# Side-chain replacements in a minibinder against a helix-turn-helix protein

The binder covers a mixed surface on its target, a helix-turn-helix domain-containing protein from the Terrabacteria group. This surface includes a small nonpolar patch, a run of serines leading into a helix that carries tyrosine and arginine, and an arginine-bearing loop and strand.

Target sequence, possibly one domain of the protein: MPQRFLQLADVCEVLNISSSQAYALVRSGDLPAIRIGGRGQWRVEASELESFIQRKYSETREFVTSNPYAGVEAEPDSV

Starting minibinder, 75 residues: SFFRKAREKELRAEHRARLEAIIKEAGLSVPVDSLLNEDGSLNIDAGEEEASSDETFDAFLDANDDFKRQLAALN

Predicted starting complex, target first:
């Protein structure tokens, strides 16, 4: 069975970020996660990581198209 | 190479010593080996479970990030 829930170490590998960055993402709620056990063992559902990635693509696209590259009209694609 | 292996050994010893210092400063009574994966990196779940505070856990994560960056620089 494919793993439904990822550890923070897996998030670091998938996103190519540091462990401090991955922890910040889950603790802030920017990357939805659950805690299991006492103090907390973070688990990130694979679908939530995918949704997070898609959200970041959209935010980056919006930021890039509203950039000072004036005169370049950004037309939304059907994606 | 022989020199890369020697430098790696130094980095692993420094990483362990840094984690041991964090453990001591936080007043924890866990052996450093209980916080490490087989490859010497921090077991993040174990680090969070054993840390007495967010400050201690942040220190564990910083140490691990520095260690991984230093190892990567050997390539």
């Amino acid at each position: 069975m494919p793993q439904r829930f990822l550890q923070l170490a897996d998030v670091c590998e998938v996103l190519n970020i540091s462990s401090s960055q991955a922890y910040a993402l889950v603790r802030s709620g920017d990357l939805p996660a659950i805690r299991i056990g006492g103090r907390g063992q973070w688990r990130v559902e694979a679908s939530e990581l995918e949704s997070f990635i898609q959200r970041k693509y959209s935010e980056t696209r919006e930021f890039v198209t509203s950039n000072p590259y004036a005169g370049v009209e950004a037309e939304p694609d059907s994606v | 190479s022989f020199f890369r292996k020697a430098r790696e050994k130094e980095l692993r010893a420094e990483h362990r010593a840094r984690l041991e210092a964090i453990i001591k400063e936080a007043g924890l009574s866990v052996p450093v080996d209980s916080l490490l994966n087989e490859d010497g990196s921090l077991n993040i779940d174990a680090g969070e479970e054993e840390a007495s505070s967010d400050e201690t856990f942040d220190a564990f994560l910083d140490a691990n990030d520095d260690f991984k960056r230093q190892l990567a620089a050997l390539n």

All structures and binding effects described here are computed, and none has been measured. Each candidate makes replacements in the best design so far and is compared with it.

## Contacts with the target's helix, loop and strand

The first candidate combines D45S and L61Y. Binder Asp45, in helix 2, rests against target Gln41 and forms a salt bridge with Arg43, while binder Leu61, in helix 3, lies on target Ser19, Ser20 and Tyr23. Predicted affinity is far lower, and no reliable complex emerges. Lost charge pairing, crowding by the ring, or both could be responsible.

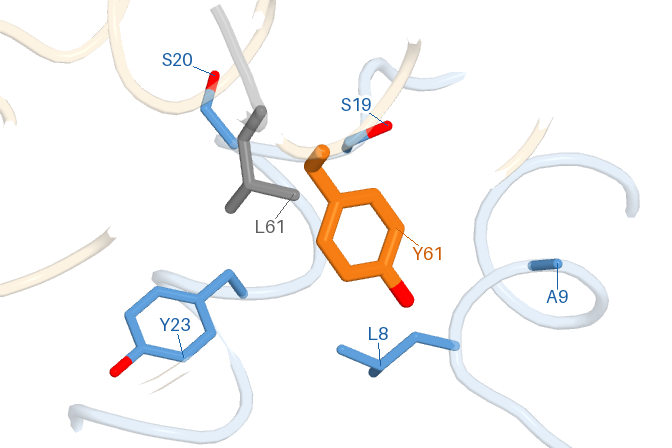
L61Y near target Ser19, Ser20 and Tyr23, with the old side chain gray, the new one orange and target residues blue. Throughout, dashed lines are the polar contacts of just the one model drawn; the text goes by what most predictions agree on, which may be fewer bonds.

D54Y replaces a helix 3 aspartate that lies against target Arg27 and pairs with its charge. This candidate has lower predicted affinity and an uncertain placement, plausibly because neutral tyrosine cannot keep the salt bridge.

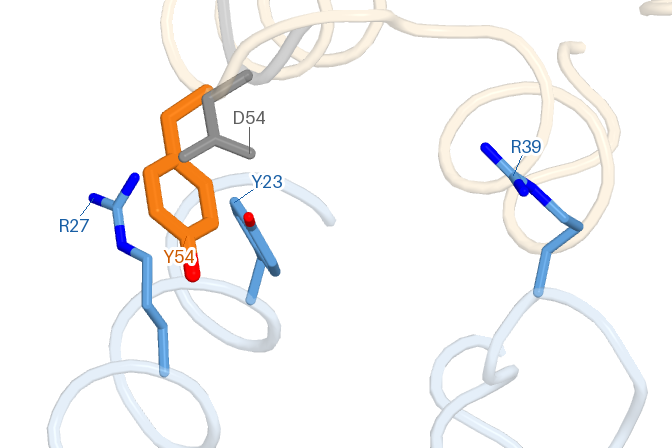
D54Y with target Tyr23, Arg27 and Arg39.

D65S alters a helix 3 aspartate that touches target Ser18 and Ser19 and hydrogen-bonds to the backbone and side chains of Ser19 and Ser20. Predicted affinity is lower, with no well-defined binding mode. A short, neutral serine probably cannot reproduce the carboxylate's network at the start of the target helix.

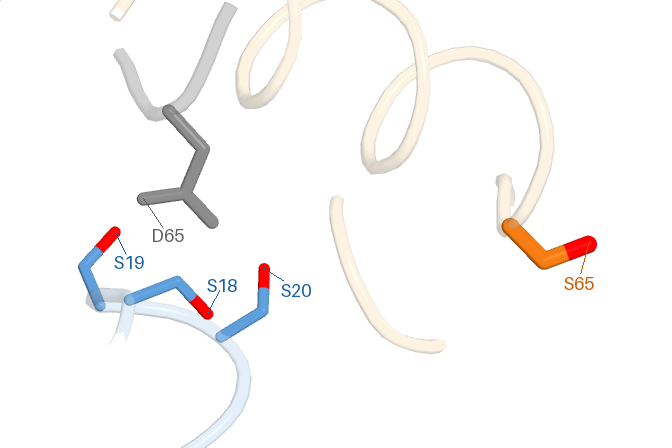
D65S, overlaid on the earlier design's pose, beside target Ser18, Ser19 and Ser20.

E48Q and D54E come together. Binder Glu48 touches target Gly40 and hydrogen-bonds to Trp42, while binder Asp54 pairs with target Arg27. Predicted affinity is higher, and both replacements are carried forward. Gln48 hydrogen-bonds to the backbone of target Gly40, and Glu54 keeps the salt bridge while adding packing and a hydrogen bond with target Tyr23. Glutamate's longer reach may help, but neither replacement is tested alone.

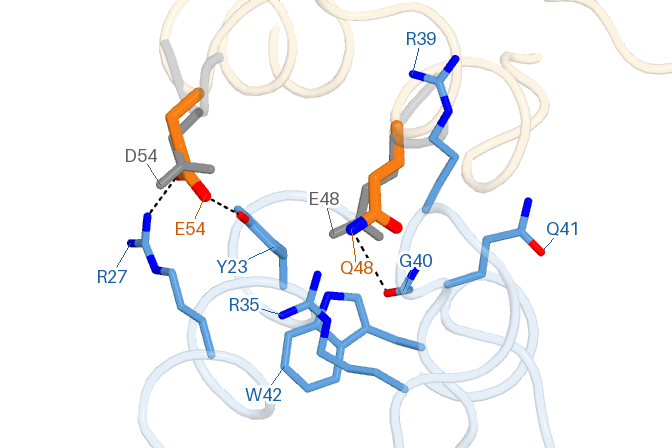
E48Q and D54E amid target residues including Tyr23, Arg27, Gly40 and Trp42.

## Around target Arg39 and Gln41

E49W changes a helix 2 glutamate that lies along target Arg39 and makes a backbone hydrogen bond to it. The result is a much lower predicted affinity, without a dependable structure for the complex. The bulky indole may prevent a close approach to the target loop.

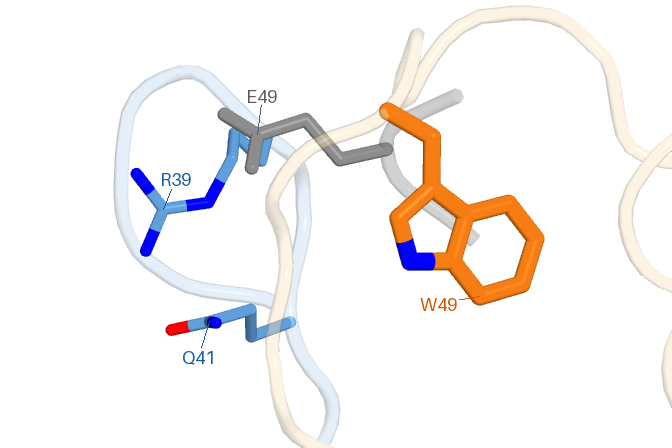
E49W beside target Arg39 and Gln41.

D45Y puts an aromatic ring in place of the aspartate that meets target Gln41 and Arg43. Predicted affinity is far lower, and the binder's position is unresolved. Tyrosine removes the charge that complements Arg43 and may also be too large.

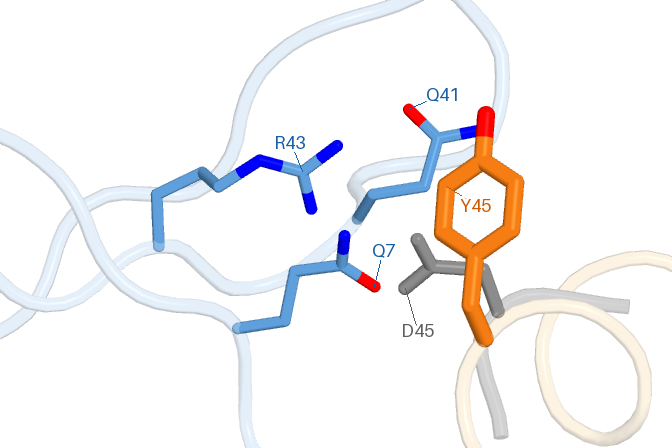
D45Y with target Gln7, Gln41 and Arg43.

E49A and L61A shorten, respectively, the glutamate on target Arg39 and the leucine on target Ser19, Ser20 and Tyr23. In the best design so far, that leucine also makes a backbone hydrogen bond to Ser19. The pair gives far lower predicted affinity and no trustworthy complex. Lost packing at either site could explain this.

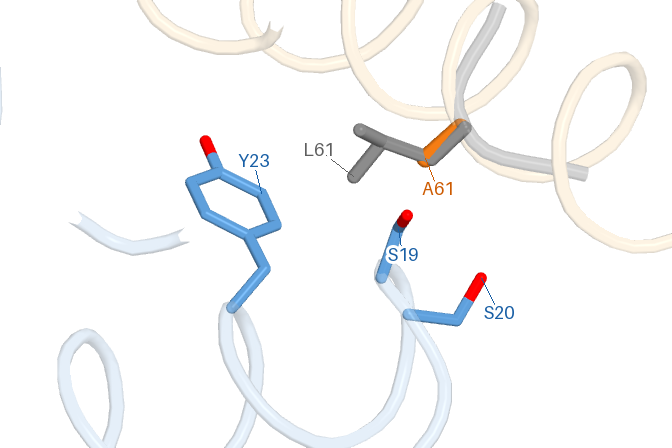
L61A facing target Ser19, Ser20 and Tyr23.

## Around target Tyr23

D58V replaces a helix 3 aspartate that only grazes target Tyr23. Predicted affinity is much higher, and this candidate becomes the best design so far. Val58 sits against the tyrosine ring, probably offering it more hydrocarbon surface than aspartate, whose carboxylate lies close to the backbone.

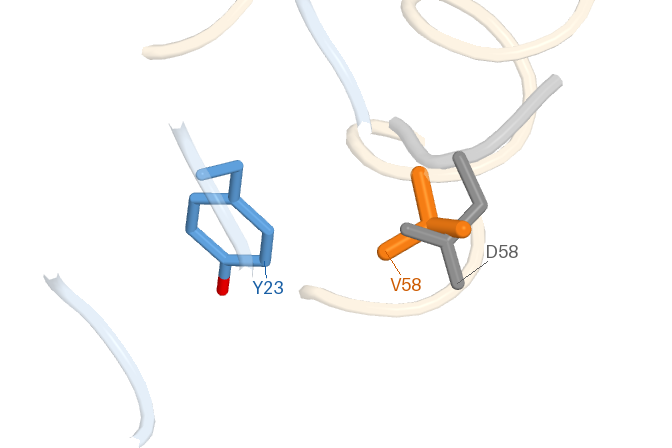
D58V next to target Tyr23.

S52K changes a binder loop serine with no lasting target contact, and the accompanying L61F changes the leucine on target Ser19, Ser20 and Tyr23. Together they give far lower predicted affinity, and the binder cannot be placed reliably. Phenylalanine may overfill the leucine's site, though an effect of the lysine cannot be excluded.

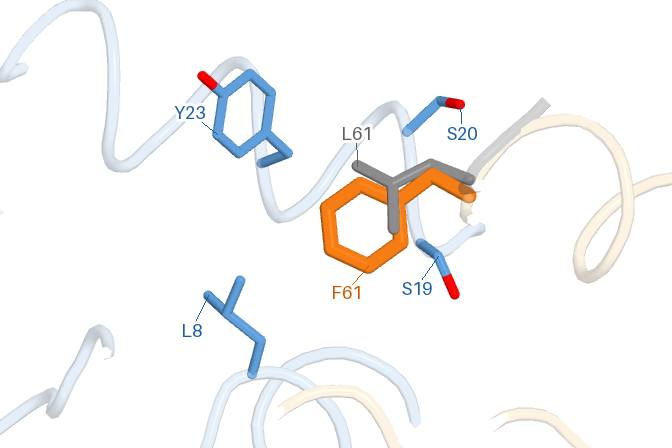
L61F with target Leu8, Ser19, Ser20 and Tyr23.

## The target strand at Gln41 and Arg43

D45Q and E49D alter the aspartate at target Gln41 and Arg43 and the glutamate at target Arg39. Predicted affinity is lower. Binder Gln45 still touches Gln41 but meets Arg43 through a hydrogen bond instead of a salt bridge. Binder Asp49 keeps the backbone bond to Arg39, loses the packing there and hydrogen-bonds to Gln41. Either exchange may be costly.

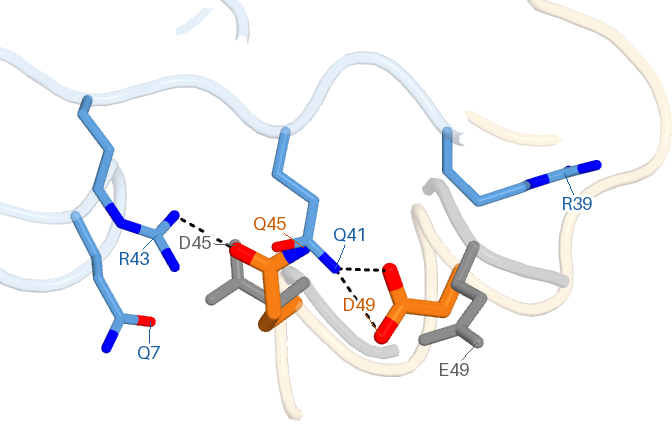
D45Q and E49D with target Gln7, Arg39, Gln41 and Arg43.

D45N swaps the aspartate paired with target Arg43 for an amide of similar size. Predicted affinity comes out far lower. Asn45 touches target Gln41 and hydrogen-bonds to Gln7, but the salt bridge is gone. Elsewhere, binder Val58 loses its packing with target Tyr23, and binder Leu61 its backbone bond to target Ser19. Since the side chain's shape hardly changes, its charge appears to matter.

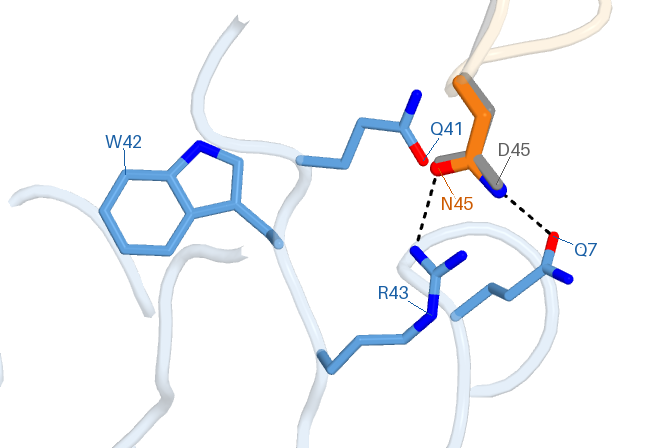
D45N among target Gln7, Gln41, Trp42 and Arg43.

## The nonpolar patch and neighboring serines

N64R lengthens a helix 3 residue that makes only glancing contact with target Ser19. Predicted affinity is about the same, and the replacement is not kept. Arg64 merely brushes target Ala9, Cys12 and Ser19, suggesting a peripheral position. Binder Leu61 loses its packing with target Ser20, and binder Asp65 its hydrogen bond to target Ser18, at no evident net cost.

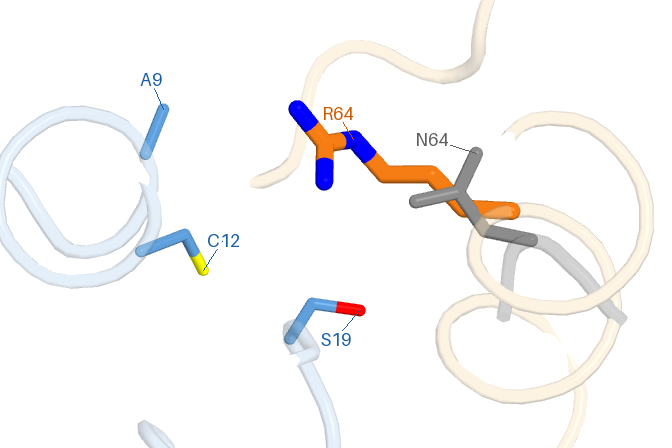
N64R near target Ala9, Cys12 and Ser19.

I44L exchanges the helix 2 isoleucine covering target Leu8 and Ala9 for its isomer. With predicted affinity essentially unchanged, Ile44 stays. Leucine covers the same patch and also reaches target Ser19, so either aliphatic shape seems to fit.

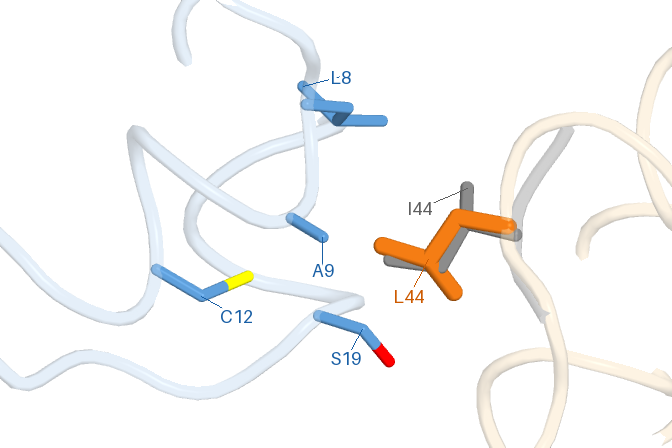
I44L with target Leu8, Ala9, Cys12 and Ser19.

L61I makes the reverse exchange at the leucine on target Ser19, Ser20 and Tyr23. Here predicted affinity is lower. Ile61 still touches Ser19 and Tyr23 but loses the Ser20 contact and the backbone bond to Ser19, and binder Asp65 no longer bonds to target Ser18. Branching nearer the backbone may disturb how helix 3 seats against the serines.

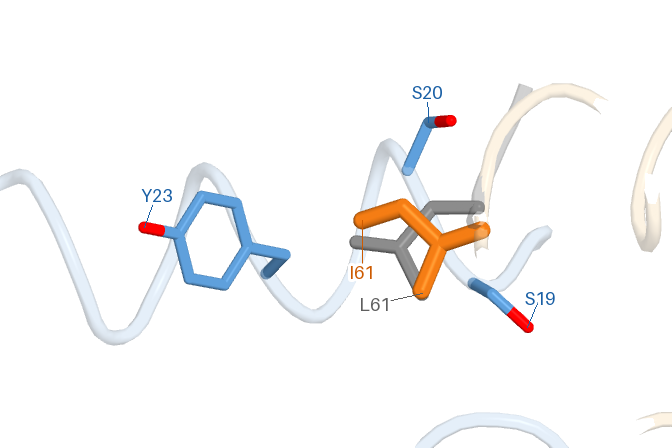
L61I against target Ser19, Ser20 and Tyr23.

## The binder loop and its flanking helices

S52E and V58E place glutamates at the loop serine, which has no stable target partner, and at the valine on target Tyr23. Predicted affinity shows little change, and neither is carried forward. Glu52 finds no steady contact, Glu58 still lies against Tyr23, and binder Glu54 gains packing with target Arg27. Glutamate's methylene groups may stand in for valine, so position 58 apparently need not be uncharged.

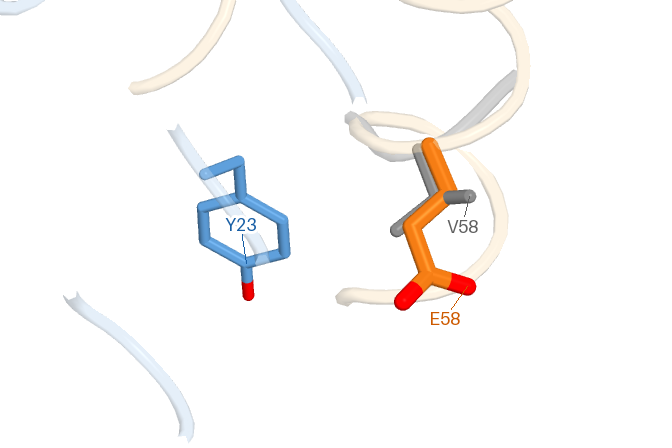
V58E beside target Tyr23.

A51V enlarges a binder loop alanine that scarcely reaches target Arg39. The candidate has lower predicted affinity. Valine makes the same marginal contact, so the contacts do not explain the result.

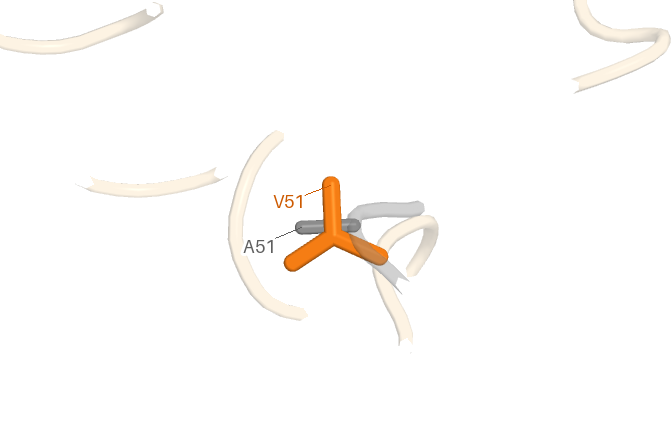
A51V, with no target residue close enough to be drawn.

L61P and N64D replace the leucine on target Ser19, Ser20 and Tyr23 and the asparagine that skims Ser19. Predicted affinity is much lower, and no credible binding arrangement is found. Proline probably distorts helix 3, although the added aspartate may contribute.

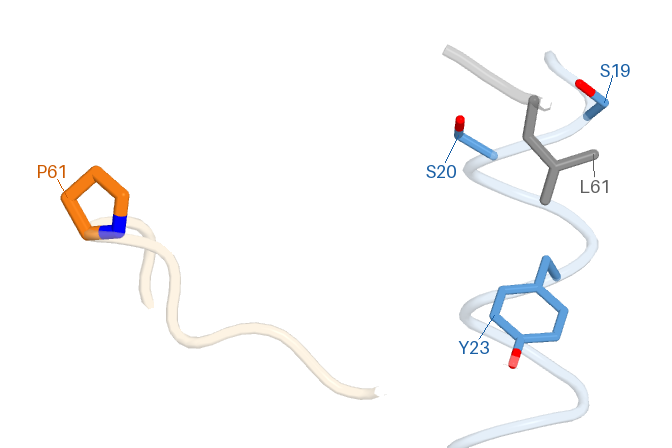
L61P, overlaid on the earlier design's pose, with target Ser19, Ser20 and Tyr23.

D45S and D65H change the aspartate paired with target Arg43 and the one bonded to target Ser18, Ser19 and Ser20. This combination has far lower predicted affinity and no settled placement. Both lost carboxylates plausibly matter, since single replacements at each position also lower predicted affinity.

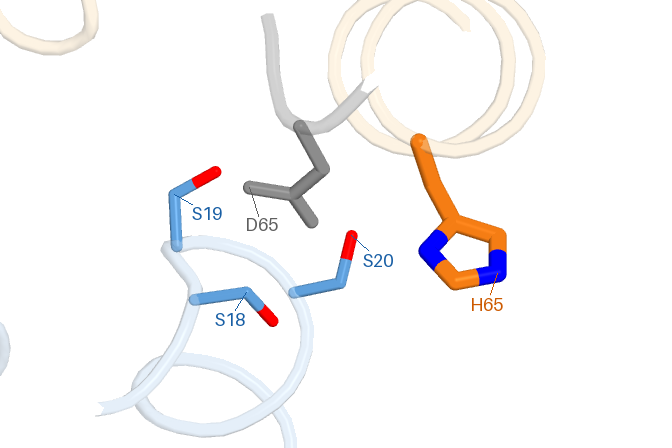
D65H at target Ser18, Ser19 and Ser20.

I44F introduces a ring where isoleucine covers target Leu8 and Ala9. Predicted affinity is lower. Phe44 keeps those contacts and extends to target Cys12 and Ser19, and binder Asn64 gains a hydrogen bond to Ser19. However, binder Leu61 loses its backbone bond to Ser19 and its contact with Ser20, suggesting that the ring nudges helix 3 out of position.

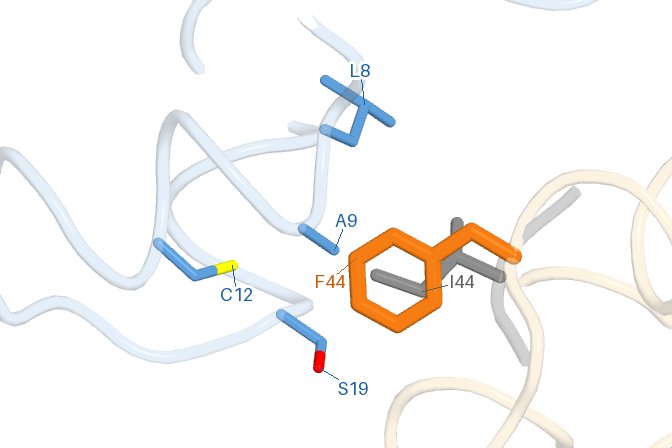
I44F with target Leu8, Ala9, Cys12 and Ser19.

## The whole interface

The best design overall carries E48Q, D54E and D58V. Its predicted affinity is far higher than that of the start, and its interface is modelled with confidence.

Final sequence: SFFRKAREKELRAEHRARLEAIIKEAGLSVPVDSLLNEDGSLNIDAGQEEASSEETFVAFLDANDDFKRQLAALN

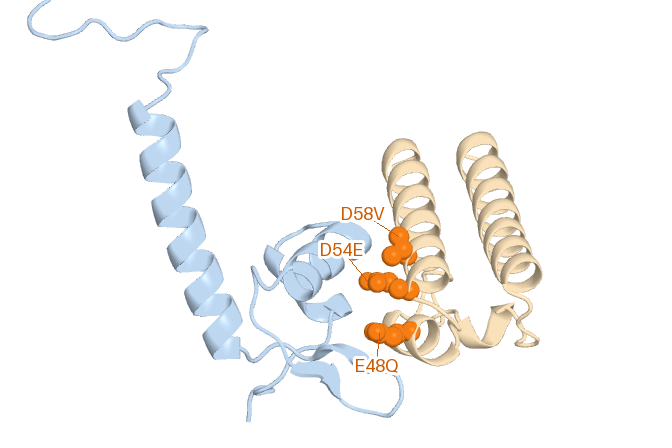
The final complex, with the target pale blue, the binder pale orange and side chains that differ from the start as orange spheres.

The predictions favor acidic binder residues at the target's polar sites: Asp45 against target Arg43, Asp65 against target Ser18 to Ser20, and an acid at position 54 against target Arg27. Glutamate at 54 also reaches target Tyr23, though its benefit is seen only alongside E48Q. Binder Glu49 lies along target Arg39. Binder Asp62 bonds to target Ser20 and binder Phe57 touches target Tyr23, but neither is varied.

For packing, the predictions favor moderate size: leucine at binder position 61, isoleucine or leucine at 44 over target Leu8 and Ala9, and a side chain at 58 that can lie against target Tyr23. Valine does this, as does glutamate when tested with S52E. The predictions argue against neutral replacements for the acids at 45, 54 and 65, aromatic rings at 44, 45, 49 and 54, valine at 51, and even the modest change of shape from leucine to isoleucine at 61.